# An antibody interface on a LysR family regulator

The starting design is an antibody Fv modelled against a LysR family transcriptional regulator from Pseudomonadota. Its CDR-H3 loop lies against the target's helices, flanked by acidic and aromatic side chains. Every structure and binding outcome here is computed, not measured.

Target sequence: MFELSQLRCFVAVAEELHFGRAAERLHMTQPPLSRQVRLLEHQVGTELLERNSRSVRLTAAGRSFLPDAARALPASIWRRCSSANEAHA

Starting design: VH: QVQLQQSGPEVVKPGASVKMSCKASGYDFTDYYMHWVRQKPGQGLDWIGYIDPDDGDTDYDEKFKGKATLTSDTSTSTAYMELSSLRSEDTAVYYCARQPPLLKIKFGLDYWGQGTLVTVSS VL: DIVMTQSPDSLAVSLGERVTMNCKSSQSLLNEDLGIIYLAWYQQKPGQSPKLLIYWVSYRESGVPDRFSGSGSGTDFTLTISSVQAEDVAVYYCQQYSSGSTFGGGTKLEIK

This is the structural model for those sequences.
């Protein structure tokens, strides 16, 4: 149902509370990261993050969803870029 | 299958040091923190500290600073704990246990070793 | 330092009974940004290593039977076994892992 990339992006933003830092951590630029989160929100049917010009916060729905999103991710995704791990180990 | 295989029991005299091991298998050793926990005979659980095998970073509970030293060897997927200046009250079972490596989202200790009994006697 | 206090120290019940045990922390274990409370429960059967039952107050670890449930808020937490079975004889420990880690003193469960 949910794409692993969507969940990974959401969890990274939730931990950093900052799209730019989350993008750096995932070795992405910010536009595709933001798109992944918006796709997830569409599938969930509600916003998971509040965004304003200065800050990012989880919504109540975001805080409710975060544990399920985190539990769905394989541990190997958390720490390393998956392409780097797969290529070399 | 995830396994944490700890080294065998140790009997040592007061003042000695001991170094025990915890060999991980069934997962990528550098993907998880490794914690250590003490359990004295008939007593509860005392957290000692953890090591991040990826970069060697460690943190200790205050009462174990200077007592316990945590290291790891990524080439053998083994975590180590050295206990120094052993006294009779250090007699206990010592466990290793792993934790998924998240920054602020912290899971529990999902797999535990079988424990290493250290007996300090004269 | 966060102090974890468990009660009762021990209890004995008949097979099939509902059991409740408590754990209290001296400080909130909540991460307000994430909405996650860093409280776990472990089961230690006689002669065995501890086993993770529950994390984040109420989330059962994979393979843990449905009869185990956790609840609580802020500083007061409860582990419930809805229908105690013979294999549930153990000591149960709560753990905070918000700041370092601290275990409670344990609650010993016995069958009458």
């Amino acid at each position: 149902m949910f794409e692993l990339s969507q969940l990974r992006c959401f969890v990274a933003v939730a931990e950093e509370l900052h799209f730019g830092r989350a993008a750096e951590r995932l070795h992405m630029t910010q536009p595709p990261l933001s798109r992944q989160v918006r796709l997830l929100e569409h599938q969930v049917g509600t916003e998971l993050l509040e965004r304003n010009s200065r800050s990012v916060r989880l919504t109540a729905a975001g805080r409710s969803f975060l544990p399920d999103a985190a539990r769905a991710l394989p541990a190997s995704i958390w720490r390393r870029c998956s392409s780097a791990n797969e290529a070399h180990a | 299958q995830v396994q944490l295989q700890q080294s065998g029991p140790e009997v040592v005299k007061p003042g000695a040091s001991v170094k025990m091991s915890c060999k991980a298998s069934g997962y990528d050793f550098t993907d998880y923190y490794m914690h250590w926990v003490r359990q004295k005979p008939g007593q509860g659980l005392d957290w000692i500290g953890y090591i991040d095998p990826d970069d060697g970073d460690t943190d200790y509970d205050e009462k174990f600073k200077g007592k316990a030293t945590l290291t790891s060897d990524t080439s053998t997927s083994t975590a180590y704990m050295e206990l120094s200046s052993l006294r009779s009250e250090d007699t206990a079972v010592y466990y290793c246990a792993r934790q998924p490596p998240l920054l602020k989202i912290k899971f529990g200790l999902d797999y535990w070793g079988q424990g290493t009994l250290v007996t300090v006697s004269s | 330092d966060i102090v974890m206090t468990q009660s009762p120290d021990s209890l004995a019940v008949s097979l099939g009974e509902r059991v409740t045990m408590n754990c209290k922390s001296s400080q909130s274990l909540l991460n307000e940004d994430l909405g996650i409370i860093y409280l776990a429960w472990y089961q230690q059967k006689p002669g065995q290593s501890p086993k993770l039952l529950i994390y984040w107050v109420s989330y059962r670890e994979s393979g843990v039977p449905d009869r185990f449930s956790g609840s609580g808020s802020g500083t007061d937490f409860t582990l419930t076994i809805s229908s105690v079975q013979a294999e549930d004889v153990a000591v149960y420990y709560c753990q905070q892992y918000s700041s370092g880690s601290t275990f409670g003193g344990g609650t010993k469960l016995e069958i009458k």

Binder residues are marked HC (heavy chain) or LC (light chain), and unmarked residues belong to the target. Numbering is sequential along each chain.

The backbone of HC Leu103, HC Lys104 and HC Ile105 hydrogen-bonds to Glu15. HC Phe107, LC Tyr55, LC Trp56 and LC Tyr59 surround Arg71. HC Asp28 and HC Asp31 form salt bridges with Arg80, as HC Asp52 does with Arg79.

## The aromatic patch and charged rim

Would one expect HC D52S + HC F107S + LC G35L to bind less well than the starting design?

Result: Yes, far weaker binding is predicted. The mutations remove the acid paired with Arg79 and the ring against Ala70 and Arg71. Either loss could matter, but no reliable pose emerges to examine.

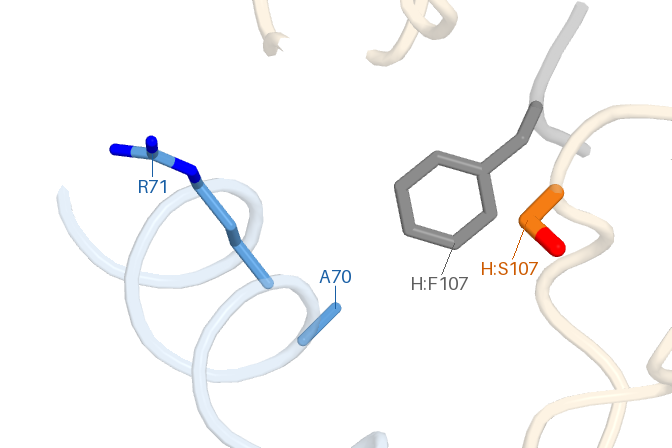
HC F107S is shown near Ala70 and Arg71, with the old side chain gray, the new one orange and target residues blue. Only one of the repeated predictions is pictured each time, with dashes for its possible hydrogen bonds; the text counts only contacts that most of the models share.

How does HC Y33R + HC K104Y compare with the parent sequence, meaning the best design so far?

Result: Its predicted affinity falls short. HC Tyr104 rests against Glu15 but lacks the lysine's hydrogen bond to that residue's backbone. HC Arg33 finds no lasting partner, and HC Ile105 leaves Ala70.

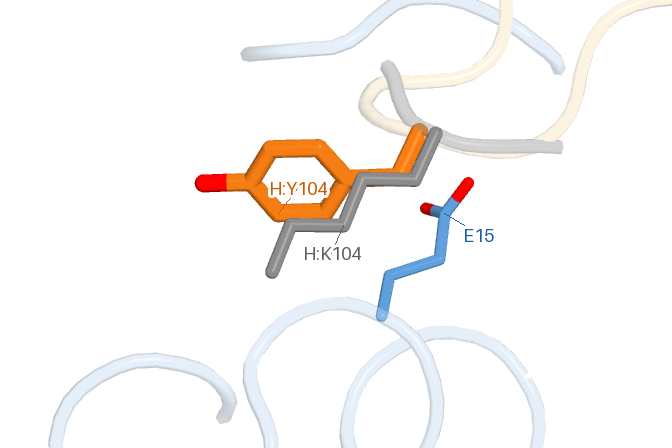
HC K104Y is shown with Glu15.

What does HC F107Y + LC D33E do to binding strength?

Result: Predicted strength drops sharply. HC Tyr107 trades packing for a hydrogen bond to the Ala70 backbone, and LC Tyr55 and LC Trp56 stop packing against Arg71. Since LC Glu33 still meets Leu17, the added hydroxyl is the likelier cause.

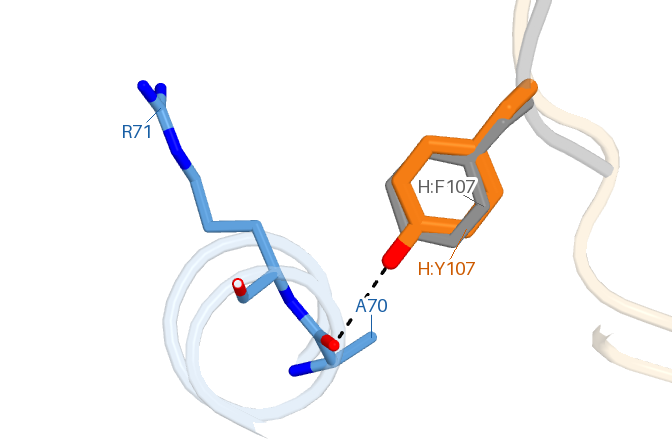
HC F107Y is shown with Ala70 and Arg71.

Where does HC Y32F + HC D54S land relative to the parent sequence?

Result: About level in the predictions, so the parent stays. HC Phe32 loosens its contact with Ala75, and HC Ser54 gives up only a glancing contact with Arg79.

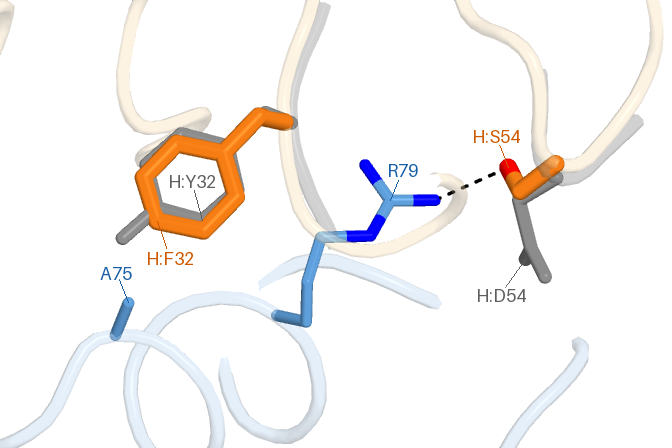
HC Y32F + HC D54S is shown with Ala75 and Arg79.

Should HC D28K + LC L34G be considered a downgrade?

Result: Yes, a large predicted downgrade. Reversing the charge removes a salt bridge to Arg80, while glycine cannot cover Leu66 as leucine does. The binder shifts, and new salt bridges to Glu16 and Arg21 apparently fail to compensate.

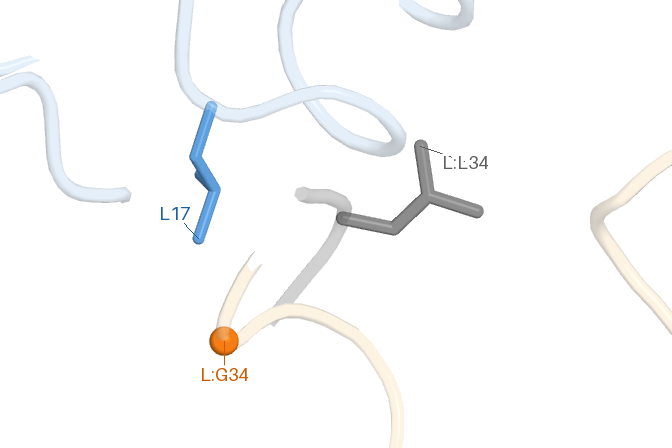
LC L34G is shown near Leu17, with the old binder overlaid on the new pose.

## CDR-H3 and its neighbours

Would one expect HC P100K + HC L102G to bind less well than the parent sequence?

Result: No, better binding is expected, and both mutations carry forward. Where proline has no stable contact, HC Lys100 lies against Ala75 and Trp78 and hydrogen-bonds to the backbone of Ala70, Arg71 and Leu73. Its amine suits the carbonyls exposed at a helix end. HC Gly102 surrenders leucine's packing against Trp78 but may make room, though the two effects cannot be separated.

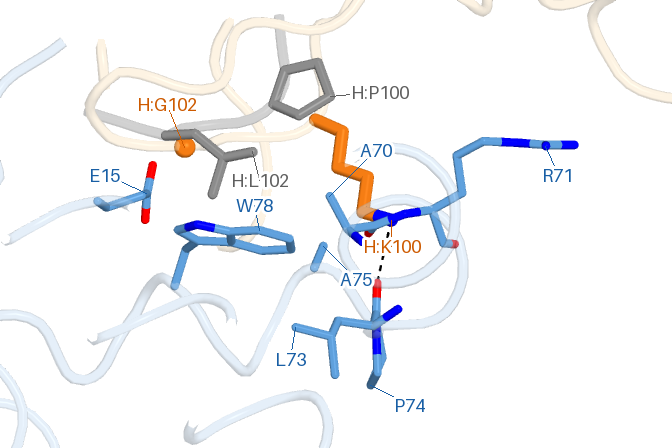
HC P100K + HC L102G is shown with Ala70, Arg71, Leu73, Ala75 and Trp78.

How does LC I36Y + LC Y55F compare in affinity with the parent sequence?

Result: It is predicted to fall short. LC Tyr36 gains contacts with Leu66 and the Ala14 backbone, but LC Phe55 lacks the hydroxyl that bonds to Arg71 and meets Pro67 instead. The pose moves, and HC Lys100 loses its bond to Ala70.

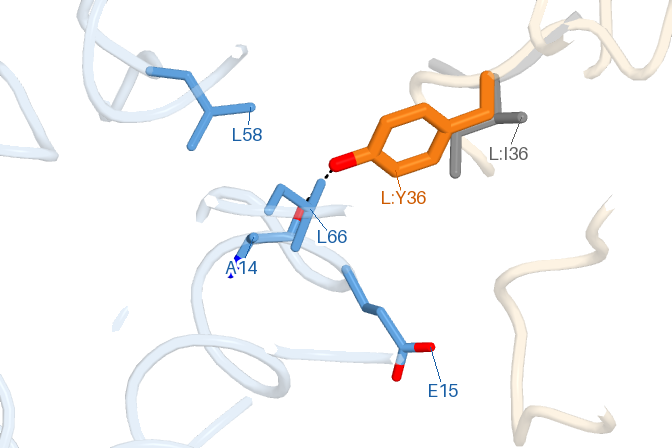
LC I36Y is shown near Ala14 and Leu66, with the old binder overlaid on the new pose.

What is the impact of HC Y50R + HC P101V on binding strength?

Result: Computed strength increases, and this variant becomes the parent sequence. HC Val101 keeps proline's packing against Arg79 but not Trp78, while HC Arg50 has no steady partner. Elsewhere, packing is gained at Glu16 and Arg71 and some polar bonds are lost, so the contacts do not clearly explain the gain.

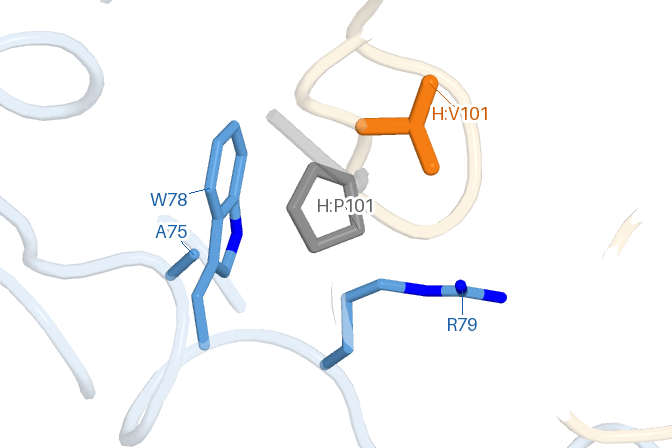
HC P101V is shown with Ala75, Trp78 and Arg79.

Where does HC V101P + HC G102L land relative to the parent sequence?

Result: Below it, by prediction. The restored HC Pro101 only grazes Arg79. HC Leu102 reaches Val11, Glu15, Ala70 and Trp78, but HC Ile105 and HC Phe107 both lose Trp78, suggesting that the leucine competes with its neighbours.

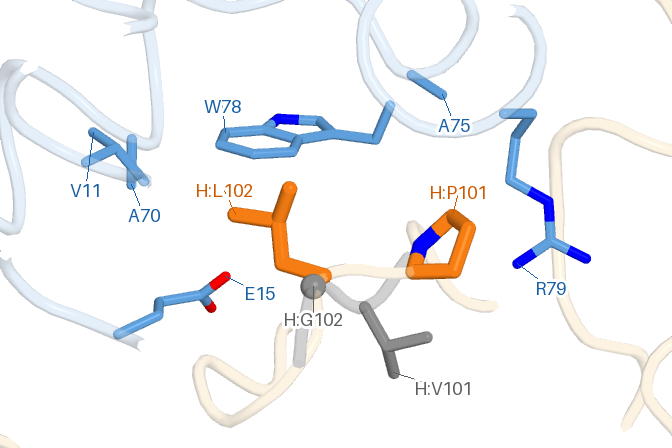
HC V101P + HC G102L is shown with Val11, Glu15, Ala70, Trp78 and Arg79.

Is HC D54S + HC L103W + LC S98Y a downgrade?

Result: No, it is a predicted upgrade, and all three mutations are kept. HC Trp103 retains the backbone bond to Glu15 and packs against Arg25, a good partner for a broad aromatic ring. HC Ser54 hydrogen-bonds to Arg79, and the Arg80 salt bridges, absent in the parent, return. LC Tyr98 makes no lasting contact. The credit belongs to the combination.

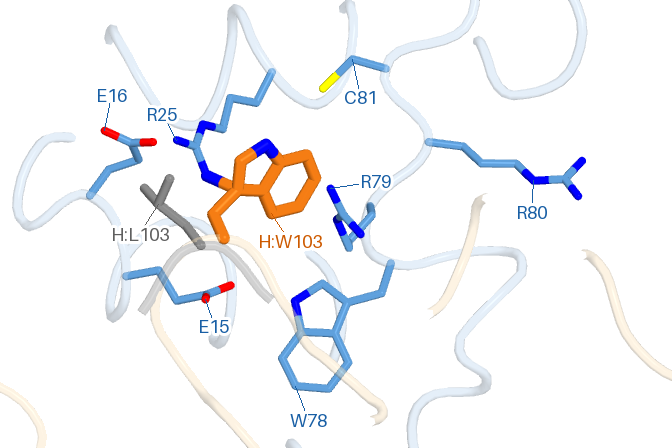
HC L103W is shown with Glu15, Glu16 and Arg25.

Would one expect HC K100R + HC V101P + HC G102M to bind less well than the parent sequence?

Result: Yes, weaker binding is expected. HC Arg100 bonds to the backbone of Ala70 and Leu73 but lacks lysine's packing against Ala75 and Trp78. HC Met102 meets Trp78 while HC Ile105 loses it, again suggesting crowding.

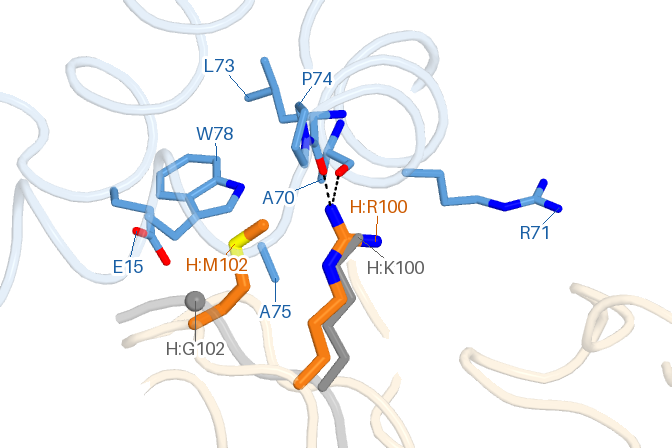
HC K100R + HC G102M is shown with Ala70, Leu73, Ala75 and Trp78.

## CDR-H1 and the surrounding loops

How does HC D31T + LC Y59R compare with the parent sequence?

Result: Its modelled affinity is lower. HC Thr31 contacts Ala75 and Ser76 but cannot form the Arg80 salt bridge. LC Arg59 pairs with Asp68, yet places a positive charge beside Arg71, which also loses its packing with LC Trp56.

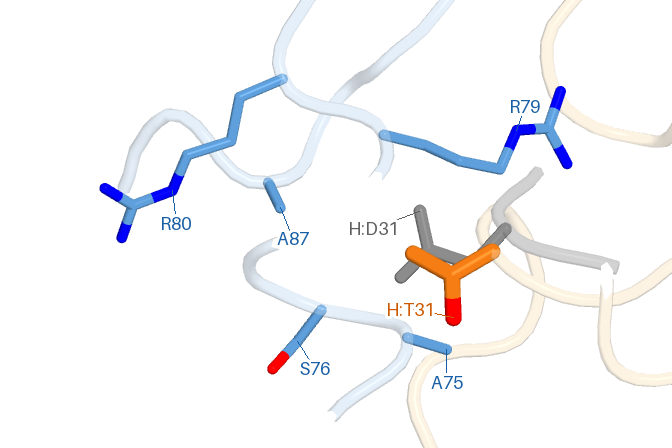
HC D31T is shown with Ala75, Ser76 and Arg80.

What does HC D31G + LC G35L do to binding strength?

Result: Predicted strength is about the same, and neither mutation is kept. HC Gly31 loses the Arg80 salt bridge, while LC Leu35 gains packing against Arg63 and HC Lys100 regains backbone bonds. Either these changes offset each other or that bridge is dispensable.

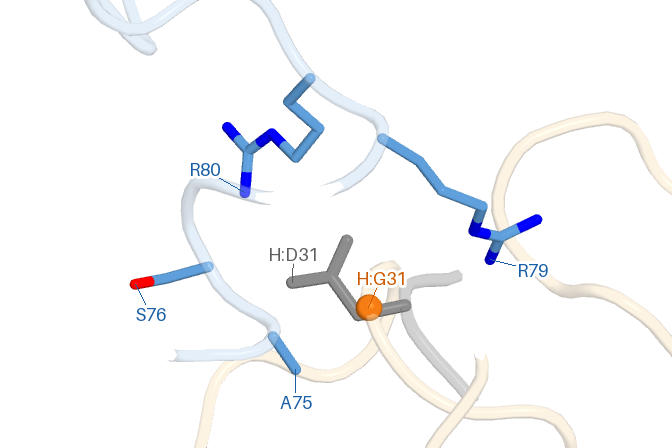
HC D31G is shown with Ala75, Arg79 and Arg80.

Where does HC D31F + LC W56E land relative to the parent sequence?

Result: Far below it in the predictions, with no dependable pose. The mutations remove an acid facing Arg80 and the ring covering Pro67 and Arg71. Because HC Asp31 can be lost without clear harm, the missing tryptophan or the bulky phenylalanine is a likelier cause.

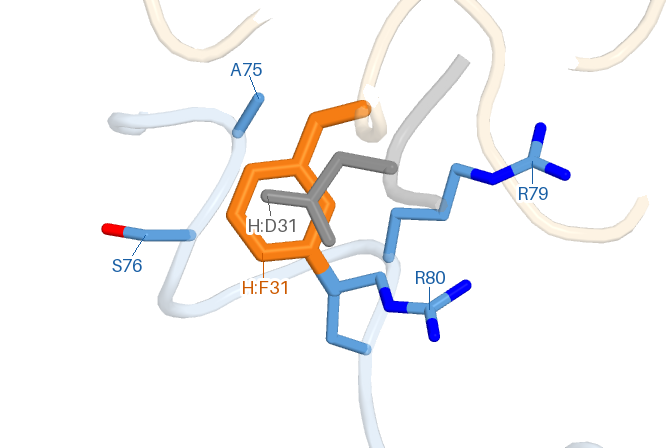
HC D31F is shown with Ala75, Ser76 and Arg80.

Should HC D28N + HC K100Q + LC D33N count as a downgrade?

Result: Yes, a large one is predicted. LC Asn33 still meets Leu17, but both salt bridges to Arg80 disappear. HC Gln100 keeps Ala75 while losing Trp78 and the Leu73 backbone bond, which suggests that the heavy-chain charges matter.

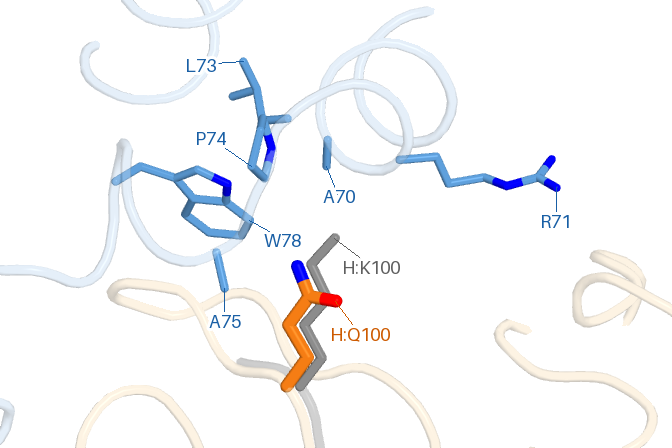
HC K100Q is shown with Leu73, Ala75 and Trp78.

Would one expect HC K100R + HC G102P + HC W103L to bind less well than the parent sequence?

Result: Yes, much weaker binding is expected. HC Arg100 again makes backbone bonds without lysine's packing. HC Pro102 presses against Trp78, HC Leu103 lacks the backbone bond to Glu15, and the Arg80 salt bridges vanish. Leucine makes that Glu15 bond in earlier designs, so proline may be distorting the loop.

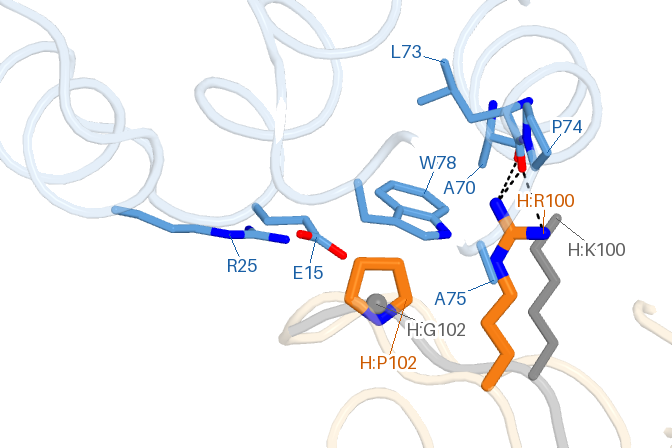
HC K100R + HC G102P is shown with Glu15, Ala70, Leu73 and Trp78.

How does HC D31E + HC G102A compare in affinity with the parent sequence?

Result: It is predicted to fall far short. HC Glu31 keeps the charge but misses Arg80, lying against Ala75, Ser76 and Arg79. HC Ala102 meets Trp78 as HC Lys100 loses it, and HC Trp103 loses its bond to Glu15. Even a methyl group may crowd this loop.

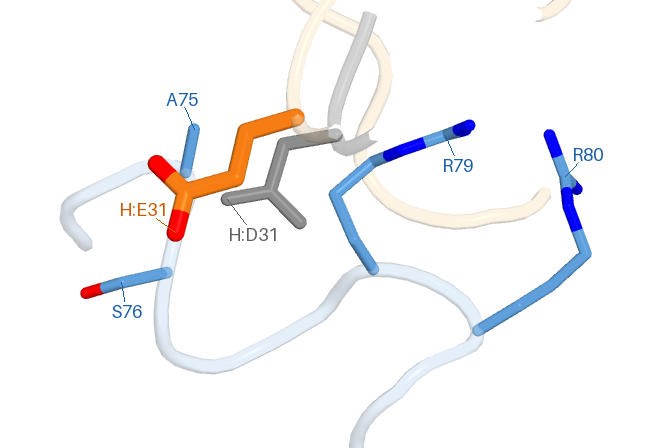
HC D31E is shown with Ala75, Ser76, Arg79 and Arg80.

## The whole interface

The best design carries HC Y50R + HC D54S + HC P100K + HC P101V + HC L102G + HC L103W + LC S98Y and is predicted to bind far better than the starting design.

Final design: VH: QVQLQQSGPEVVKPGASVKMSCKASGYDFTDYYMHWVRQKPGQGLDWIGRIDPSDGDTDYDEKFKGKATLTSDTSTSTAYMELSSLRSEDTAVYYCARQKVGWKIKFGLDYWGQGTLVTVSS VL: DIVMTQSPDSLAVSLGERVTMNCKSSQSLLNEDLGIIYLAWYQQKPGQSPKLLIYWVSYRESGVPDRFSGSGSGTDFTLTISSVQAEDVAVYYCQQYYSGSTFGGGTKLEIK

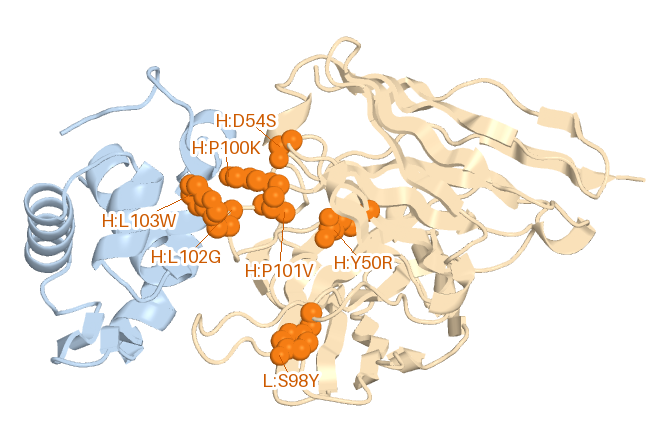
The final complex shows the target in pale blue, the binder in pale orange and the mutated side chains as orange spheres.

The predictions favor a CDR-H3 that holds Glu15 through the backbone of HC residues 103 to 105 and reaches the Leu73 backbone, Ala75 and Trp78 with HC Lys100. They favor glycine at HC 102, flanked by HC Val101 against Arg79 and HC Trp103 against Arg25.

Around that loop, they favor aromatic side chains at HC 107 and LC 55, 56 and 59 for Arg71, and hydrophobic ones at HC 105 and LC 34 for Leu66. Aspartates at HC 28 and 52 suit Arg80 and Arg79, respectively, while HC Asp31 appears useful but replaceable in some settings.

Since every variant combines mutations, these preferences remain inferences. The predictions argue against adding a side chain at HC 102, replacing HC Lys100, adding a hydroxyl to HC Phe107, stripping rings from around Arg71, or placing positive charge at HC 28 or LC 59, where the target presents arginines.